The starting design is an 86-residue minibinder that finds no dependable seat on its target, a toxin from Acidobacteriota. The target sequence may represent just one domain of that protein.

Target sequence: MAAFRFSRRAEADLLSIGDYTLRTWGKTQAARYLGELEVCCQTLSDNPALGRLCDEVRPGLRRLEHGKHVVFYRQERGGILVSRILHQGMLPELHSTEDQDDEP

Starting design: NVPYSNLPIFKLHIKMAISEVEKALKSGKPMSAKEYKDYIAELKSLRKEAKAAGADDDESMKKLIKKLDKLIKRLEKMLKEAEKKQ

Predicted structure:
Amino acid sequence: MAAFRFSRRAEADLLSIGDYTLRTWGKTQAARYLGELEVCCQTLSDNPALGRLCDEVRPGLRRLEHGKHVVFYRQERGGILVSRILHQGMLPELHSTEDQDDEP
Amino acid sequence: NVPYSNLPIFKLHIKMAISEVEKALKSGKPMSAKEYKDYIAELKSLRKEAKAAGADDDESMKKLIKKLDKLIKRLEKMLKEAEKKQ
Repeated sequence: MAAFRFSRRAEADLLSIGDYTLRTWGKTQAARYLGELEVCCQTLSDNPALGRLCDEVRPGLRRLEHGKHVVFYRQERGGILVSRILHQGMLPELHSTEDQDDEP
Repeated sequence: NVPYSNLPIFKLHIKMAISEVEKALKSGKPMSAKEYKDYIAELKSLRKEAKAAGADDDESMKKLIKKLDKLIKRLEKMLKEAEKKQ
């Protein structure tokens, strides 16, 4: 099974999603959504070509929508690096704030 | 000995469990001894899992484990009091 890991900014994105969903939906629905995101990330790690190329943002970047969020990632040896997980209304921020935020 | 390849996701599960218990305690609703025991068991299971995975070396996980410890102790005291009143 291929693996996935999160950049530092994607970790912060994930924590923000968890806090918001917990406050808004309660634990049961928040846990379900987090599980769906986890499955989504695993699926992309196994099949990185499933997401659309976003070369206009960064060479090699891909995106896939899940629920109200878009998972941005790139392929790496043995899986994927998740670069960001952004709410659909926050997509304009991708162009201005994500350069050089990937972990080495 | 559970390998933990997705530490940020695990941290979220711990935060959500803590938040649920804190919310229940702040609500002022009386809790049964069973409810205390169920929460204590869940929090202890998460703490054990974190330590077994070696995640207690991570700084943010260390902070979460400290919160788990404090909340478990608080719940154990409240359970003891609830059992006295039966």

All structures and binding effects described here are computed, and it would take experiments to confirm them. Each candidate mutates the working design, meaning the best binder so far, and is compared with it.

## Candidate 1: E20K

What happens when E20K reverses a charge in the binder's first helix?

Prediction: The candidate comes out behind the starting design. Neither the glutamate nor the lysine version docks reliably, so contacts cannot explain the difference.

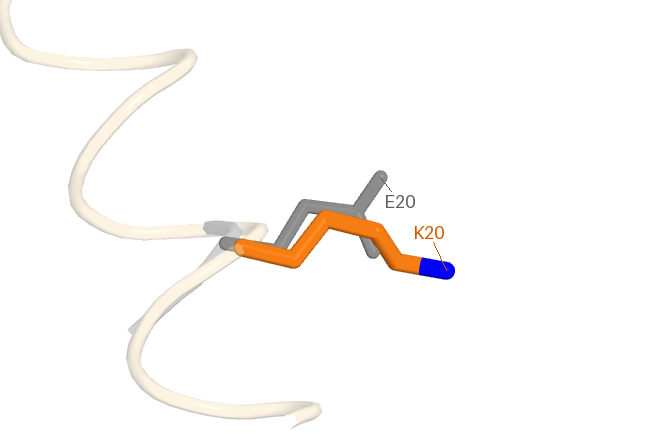
E20K, with the old binder overlaid on the new pose; close-ups show old side chains in gray, new ones in orange and target residues in blue, though none is near enough here. In every panel, a dashed line is a polar contact in that particular model; some don't hold up in repeat predictions, and the text doesn't count them.

## Candidate 2: M16V

Does M16V, which puts a short, branched side chain in the first helix, help?

Prediction: No, it falls behind, and the binder's placement remains uncertain. Valine has less reach than methionine and suits helices less well, either of which might matter.

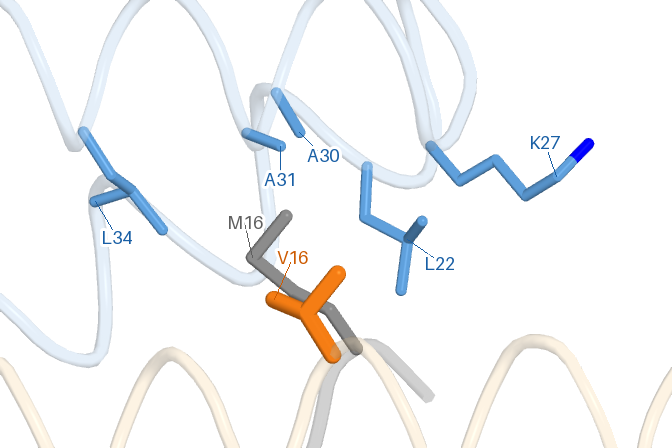
M16V with target Leu22, Lys27, Ala30, Ala31 and Leu34.

## Candidate 3: Y4F/H13Y

How does Y4F/H13Y fare, changing one ring in the opening loop and another in the first helix?

Prediction: The pair comes out ahead and becomes the working design. The binder now has a defined pose, with its Phe4 against target Ala31, Leu34, Gly35 and Glu38, and its Tyr13 against target Lys27 and Ala31.

Small alanine and glycine residues leave room for rings on a helix surface, and removing the hydroxyl at position 4 may make burial easier. The mutations arrive together, so neither can take the credit alone.

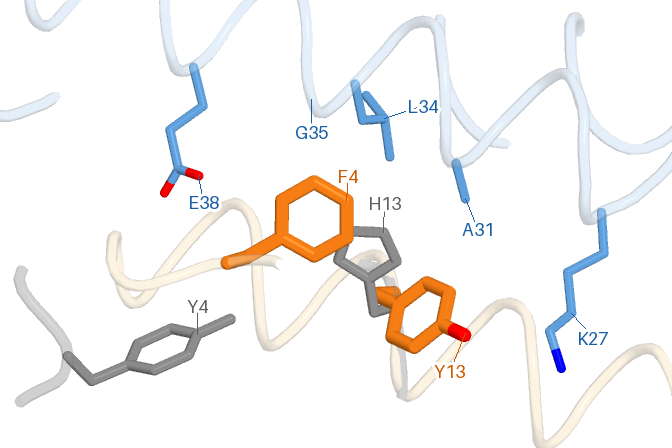
Y4F/H13Y, with the old binder overlaid on the new pose, beside target Lys27, Ala31, Leu34, Gly35 and Glu38.

## Candidate 4: L12F

What does L12F do by adding another ring to the first helix?

Prediction: It puts the design far behind. Binder Leu12 nestles among target Leu14, Leu15, Gly18 and Leu34, whereas the phenylalanine version has no reliable placement. The ring is probably too bulky for this hydrophobic patch.

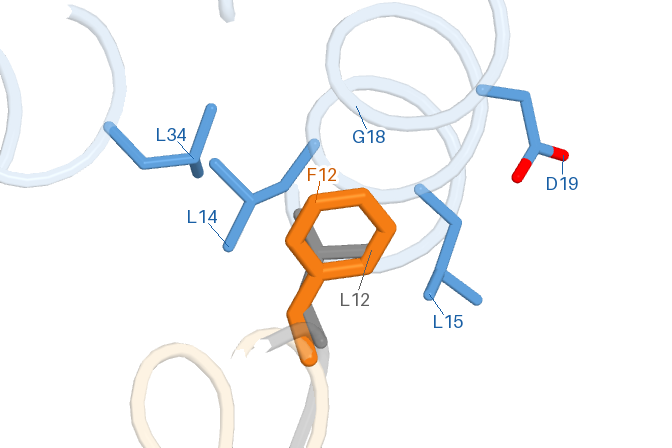
L12F with target Leu14, Leu15, Gly18, Asp19 and Leu34.

## Candidate 5: E42F

What follows when E42F trades an acid for a ring in the second helix?

Prediction: This candidate lands far behind. Binder Glu42 forms a salt bridge with target Lys27. Phenylalanine cannot pair with that charge, which may be why the pose becomes uncertain.

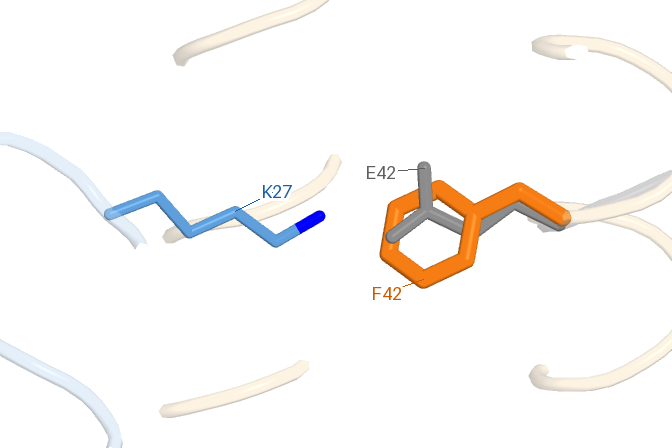
E42F, overlaid on the earlier design's pose, with target Lys27.

## Candidate 6: Y13K

How does the first helix take the positive charge of Y13K?

Prediction: The design comes out behind. Binder Tyr13 rests on target Lys27 and Ala31, but with lysine no clear docking emerges. Losing the ring's packing surface is a plausible cause, perhaps compounded by charge repulsion.

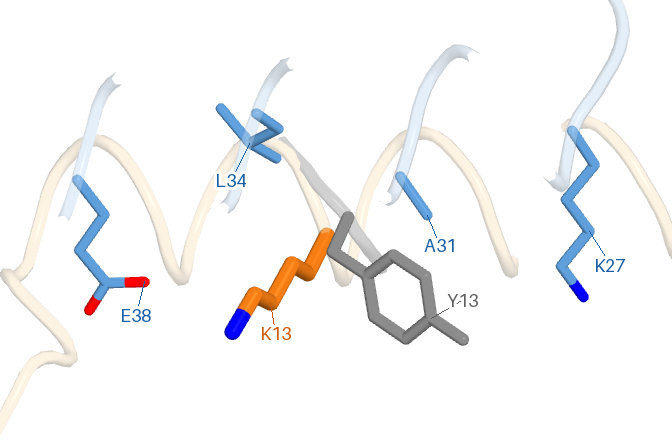
Y13K with target Lys27, Ala31, Leu34 and Glu38.

## Candidate 7: F4L/E20Q

Where does F4L/E20Q, with leucine in the loop and a neutral amide in the first helix, leave the design?

Prediction: Far behind, with no settled pose. The binder gives up both the Phe4 ring that lies across target Leu34 and Gly35 and the Glu20 charge that pairs with target Lys27. Either loss, or both, could be responsible.

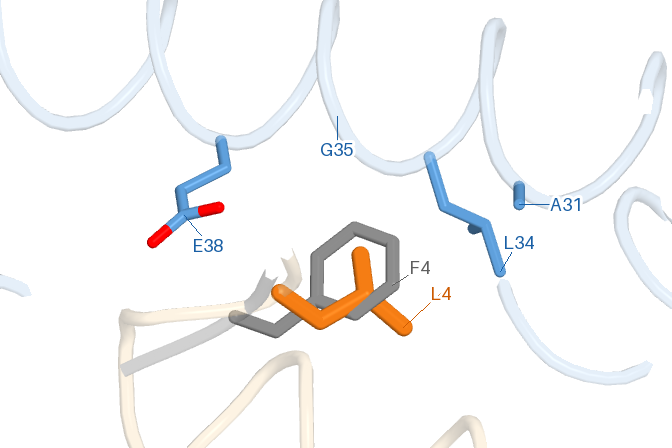
F4L with target Ala31, Leu34, Gly35 and Glu38.

## Candidate 8: S5G/L12S

What comes of S5G/L12S, which shrinks one loop residue and one in the first helix?

Prediction: The candidate finishes about level and is not kept. Binder Gly5 retains the backbone hydrogen bond that Ser5 makes to target Glu38. Ser12 gives up most of leucine's packing but touches target Leu14 and hydrogen-bonds to its backbone, while binder Ile9 also gains contact with that leucine. These gains may offset the losses.

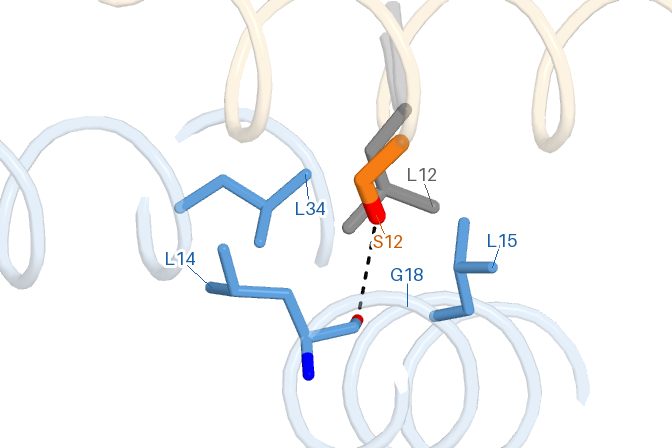
L12S with target Leu14, Leu15, Gly18 and Leu34.

## Candidate 9: Y13E/A17L

Does the first helix benefit from the acid and the larger hydrophobic residue of Y13E/A17L?

Prediction: No, the pair trails by a wide margin and docking becomes unreliable. The binder loses the ring that covers target Lys27 and Ala31. Its Ala17 only grazes that lysine, so leucine might crowd it, but the two effects cannot be separated.

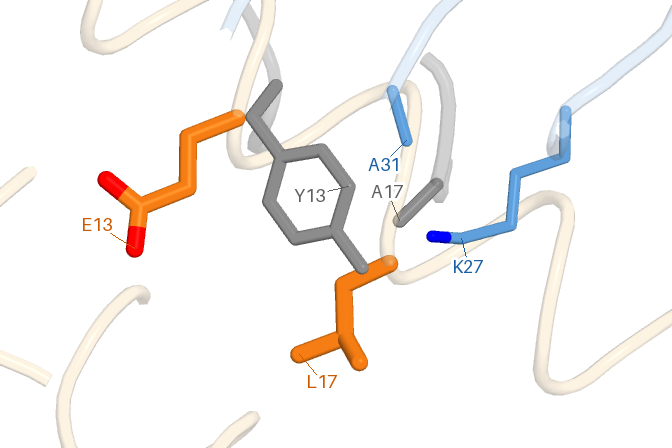
Y13E/A17L with target Lys27 and Ala31.

## Candidate 10: F4W

What if F4W enlarges the ring in the opening loop?

Prediction: Tryptophan comes out far behind. Binder Phe4 fits against target Ala31, Leu34, Gly35 and Glu38, while Trp4 yields no trustworthy pose. The site seems sensitive to the ring's size and shape.

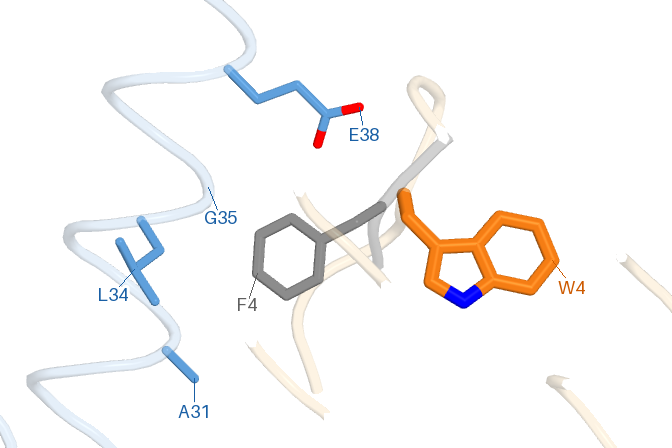
F4W with target Ala31, Leu34, Gly35 and Glu38.

## Candidate 11: L12T

How does L12T, a smaller and more polar choice in the first helix, compare?

Prediction: It comes out far ahead and is carried forward. Binder Thr12 keeps leucine's contacts with target Leu15 and Leu34 but drops those with Leu14 and Gly18. Binder Ile9 picks up target Leu14, and binder Tyr13 loses touch with target Lys27.

With phenylalanine far behind leucine, and serine about level when paired with S5G, threonine may strike a balance. It seems small enough to let its neighbors settle, yet has a methyl group for packing that serine lacks.

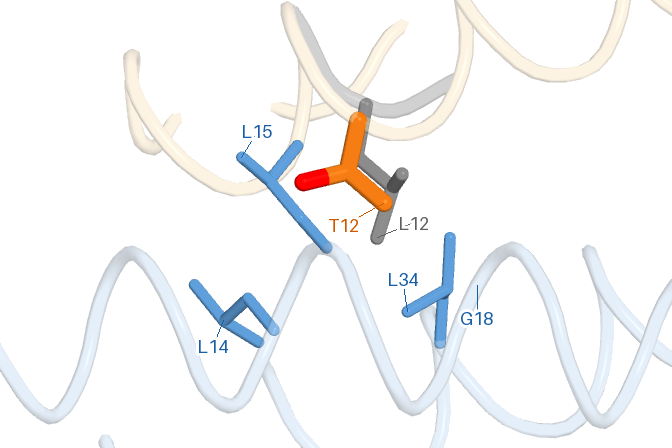
L12T with target Leu14, Leu15, Gly18 and Leu34.

## Candidate 12: S19A/E42L

What is the effect of S19A/E42L, which makes the first and second helices less polar?

Prediction: The design drops far behind and loses its defined pose. Binder Ser19 only brushes target Leu22, whereas Glu42 forms a salt bridge with target Lys27. The E42F result points to the lost bridge, although S19A may contribute.

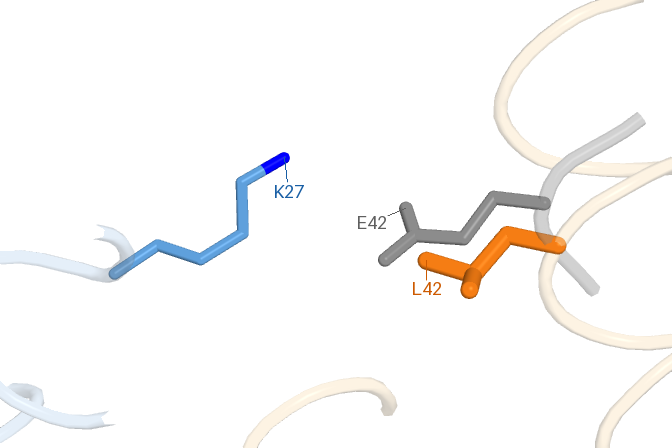
E42L with target Lys27.

## Candidate 13: I9N

How does I9N fare, placing an amide early in the first helix?

Prediction: It finishes far behind. Binder Ile9 packs against target Phe4, Phe6, Leu14 and Glu38, and with asparagine the placement is uncertain. An amide is probably costly to bury in such a largely hydrophobic cluster.

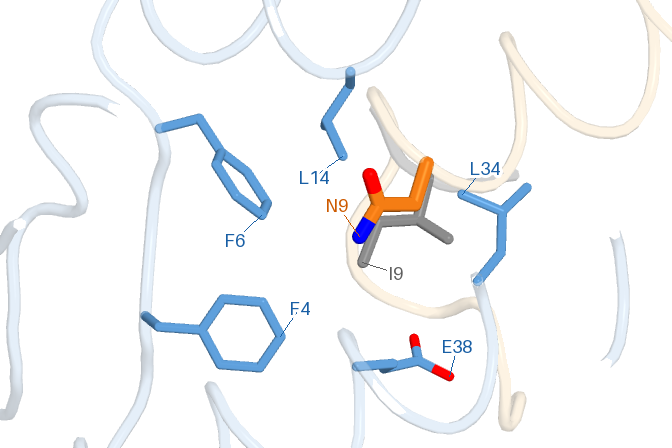
I9N, overlaid on the earlier design's pose, with target Phe4, Phe6, Leu14, Leu34 and Glu38.

## Candidate 14: S5D

Does the negative charge of S5D matter in the opening loop?

Prediction: The result is about even, so Ser5 stays. Aspartate keeps the backbone hydrogen bond to target Glu38 but loses serine's additional one, while binder Tyr13 regains contact with target Lys27. The backbone appears to matter more than the side chain here.

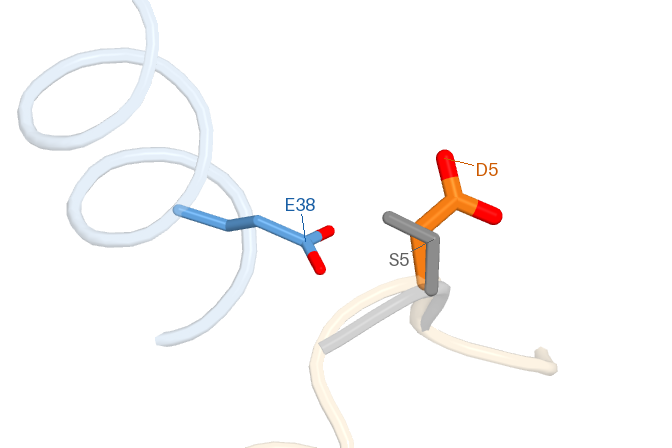
S5D with target Glu38.

## Candidate 15: K15T

What happens when K15T puts a short, neutral residue in the first helix?

Prediction: The candidate moves ahead, and Thr15 joins the working design. Both lysine and threonine pack against target Leu15, so the contacts do not explain the gain. A compact, uncharged side chain may simply be a better neighbor for leucine.

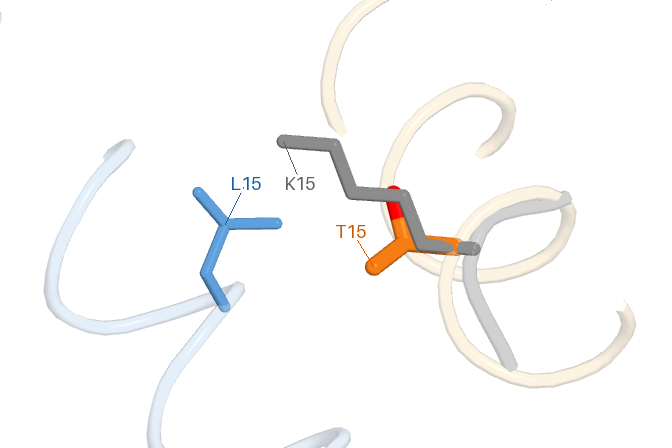
K15T with target Leu15.

## Candidate 16: S5D

How does S5D behave now that the binder carries Thr15?

Prediction: Again it comes out about level and is not adopted. Of the two hydrogen bonds to target Glu38, the backbone one survives, as it did before.

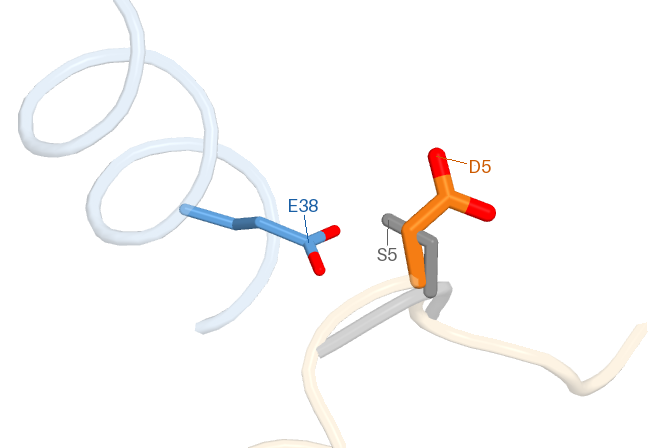
S5D beside target Glu38.

## Candidate 17: K11R

What does K11R achieve by exchanging positive side chains in the first helix?

Prediction: The two designs roughly tie, and Lys11 remains. Binder Lys11 hardly reaches target Glu11, whereas arginine forms a salt bridge with it. A new bridge need not improve predicted binding, perhaps because water competes for both charges.

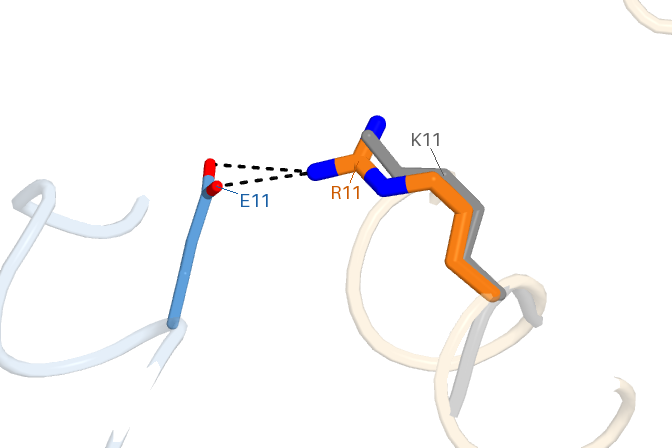
K11R with target Glu11.

## Candidate 18: Y13D

Where does Y13D, which swaps a first-helix ring for a short acid, end up?

Prediction: It ends up far behind. Binder Tyr13 lies on target Ala31, and aspartate leaves no dependable pose. Every candidate with a charge here, of either sign, has fallen behind, suggesting that this spot prefers a neutral packing surface.

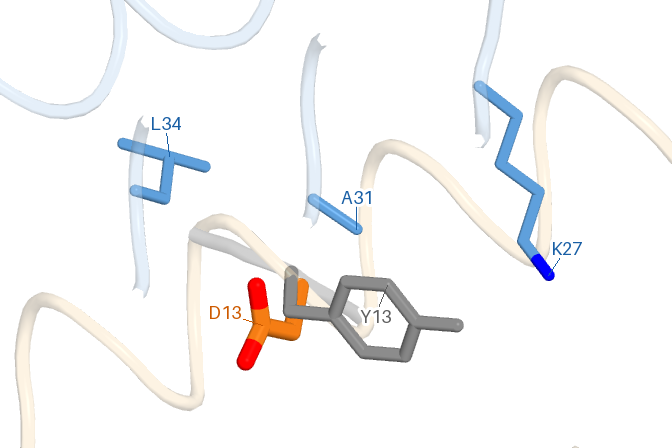
Y13D with target Lys27, Ala31 and Leu34.

## Candidate 19: E20D

What if E20D shortens a first-helix acid while keeping its charge?

Prediction: It runs about level, so Glu20 is retained. Aspartate still packs against target Lys27 but loses the salt bridge. Its new contact with target Leu22, and one between binder Tyr13 and target Leu34, may compensate.

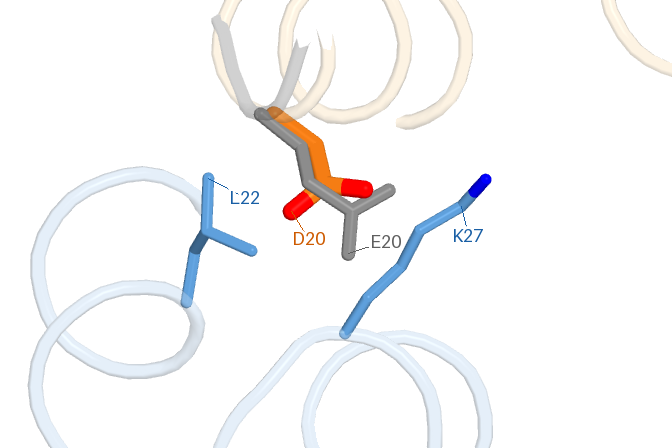
E20D with target Leu22 and Lys27.

## What this target wants

The best design overall is candidate 15, carrying Y4F/L12T/H13Y/K15T. It comes out far ahead of the start in the prediction, with a confidently modelled interface.

Final design: NVPFSNLPIFKTYITMAISEVEKALKSGKPMSAKEYKDYIAELKSLRKEAKAAGADDDESMKKLIKKLDKLIKRLEKMLKEAEKKQ

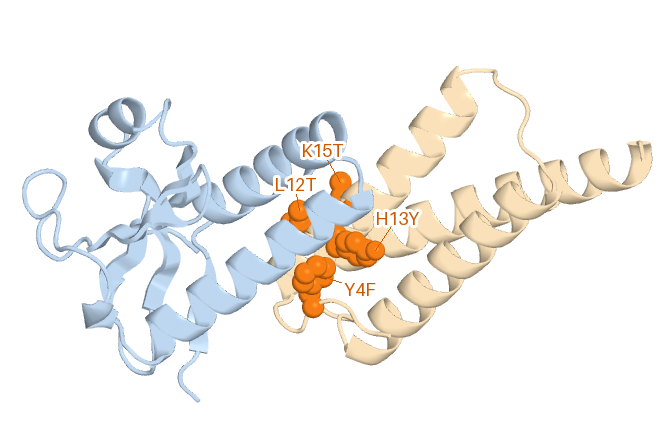
The final complex, with the target pale blue, the binder pale orange and side chains that differ from the start as orange spheres.

The predictions favor a binder that lays its opening loop and first helix across the target's hydrophobic surface. They prefer phenylalanine at binder position 4, over target Leu34 and Gly35, and tyrosine at 13, over target Ala31. Position 9 suits a hydrophobic residue such as isoleucine, against target Phe6 and Leu14, while compact threonines at 12 and 15 meet target Leu15. Binder Met16 extends the packing to target Gly18, Ala30 and Leu34.

Around this core, the predictions favor acids at binder positions 20 and 42, facing target Lys27, with either glutamate or aspartate serving at 20. Binder Ser5 and Asn6 make backbone hydrogen bonds to target Glu38, and binder Asn6 and Pro8, neither of them varied, cover target Phe6. Binder positions 5 and 11 tolerate the substitutions tried.

The changes to avoid, on these predictions, are a larger ring at 4, an aromatic ring at 12, a polar amide at 9, a charge at 13 and loss of the negative charge at 20 or 42.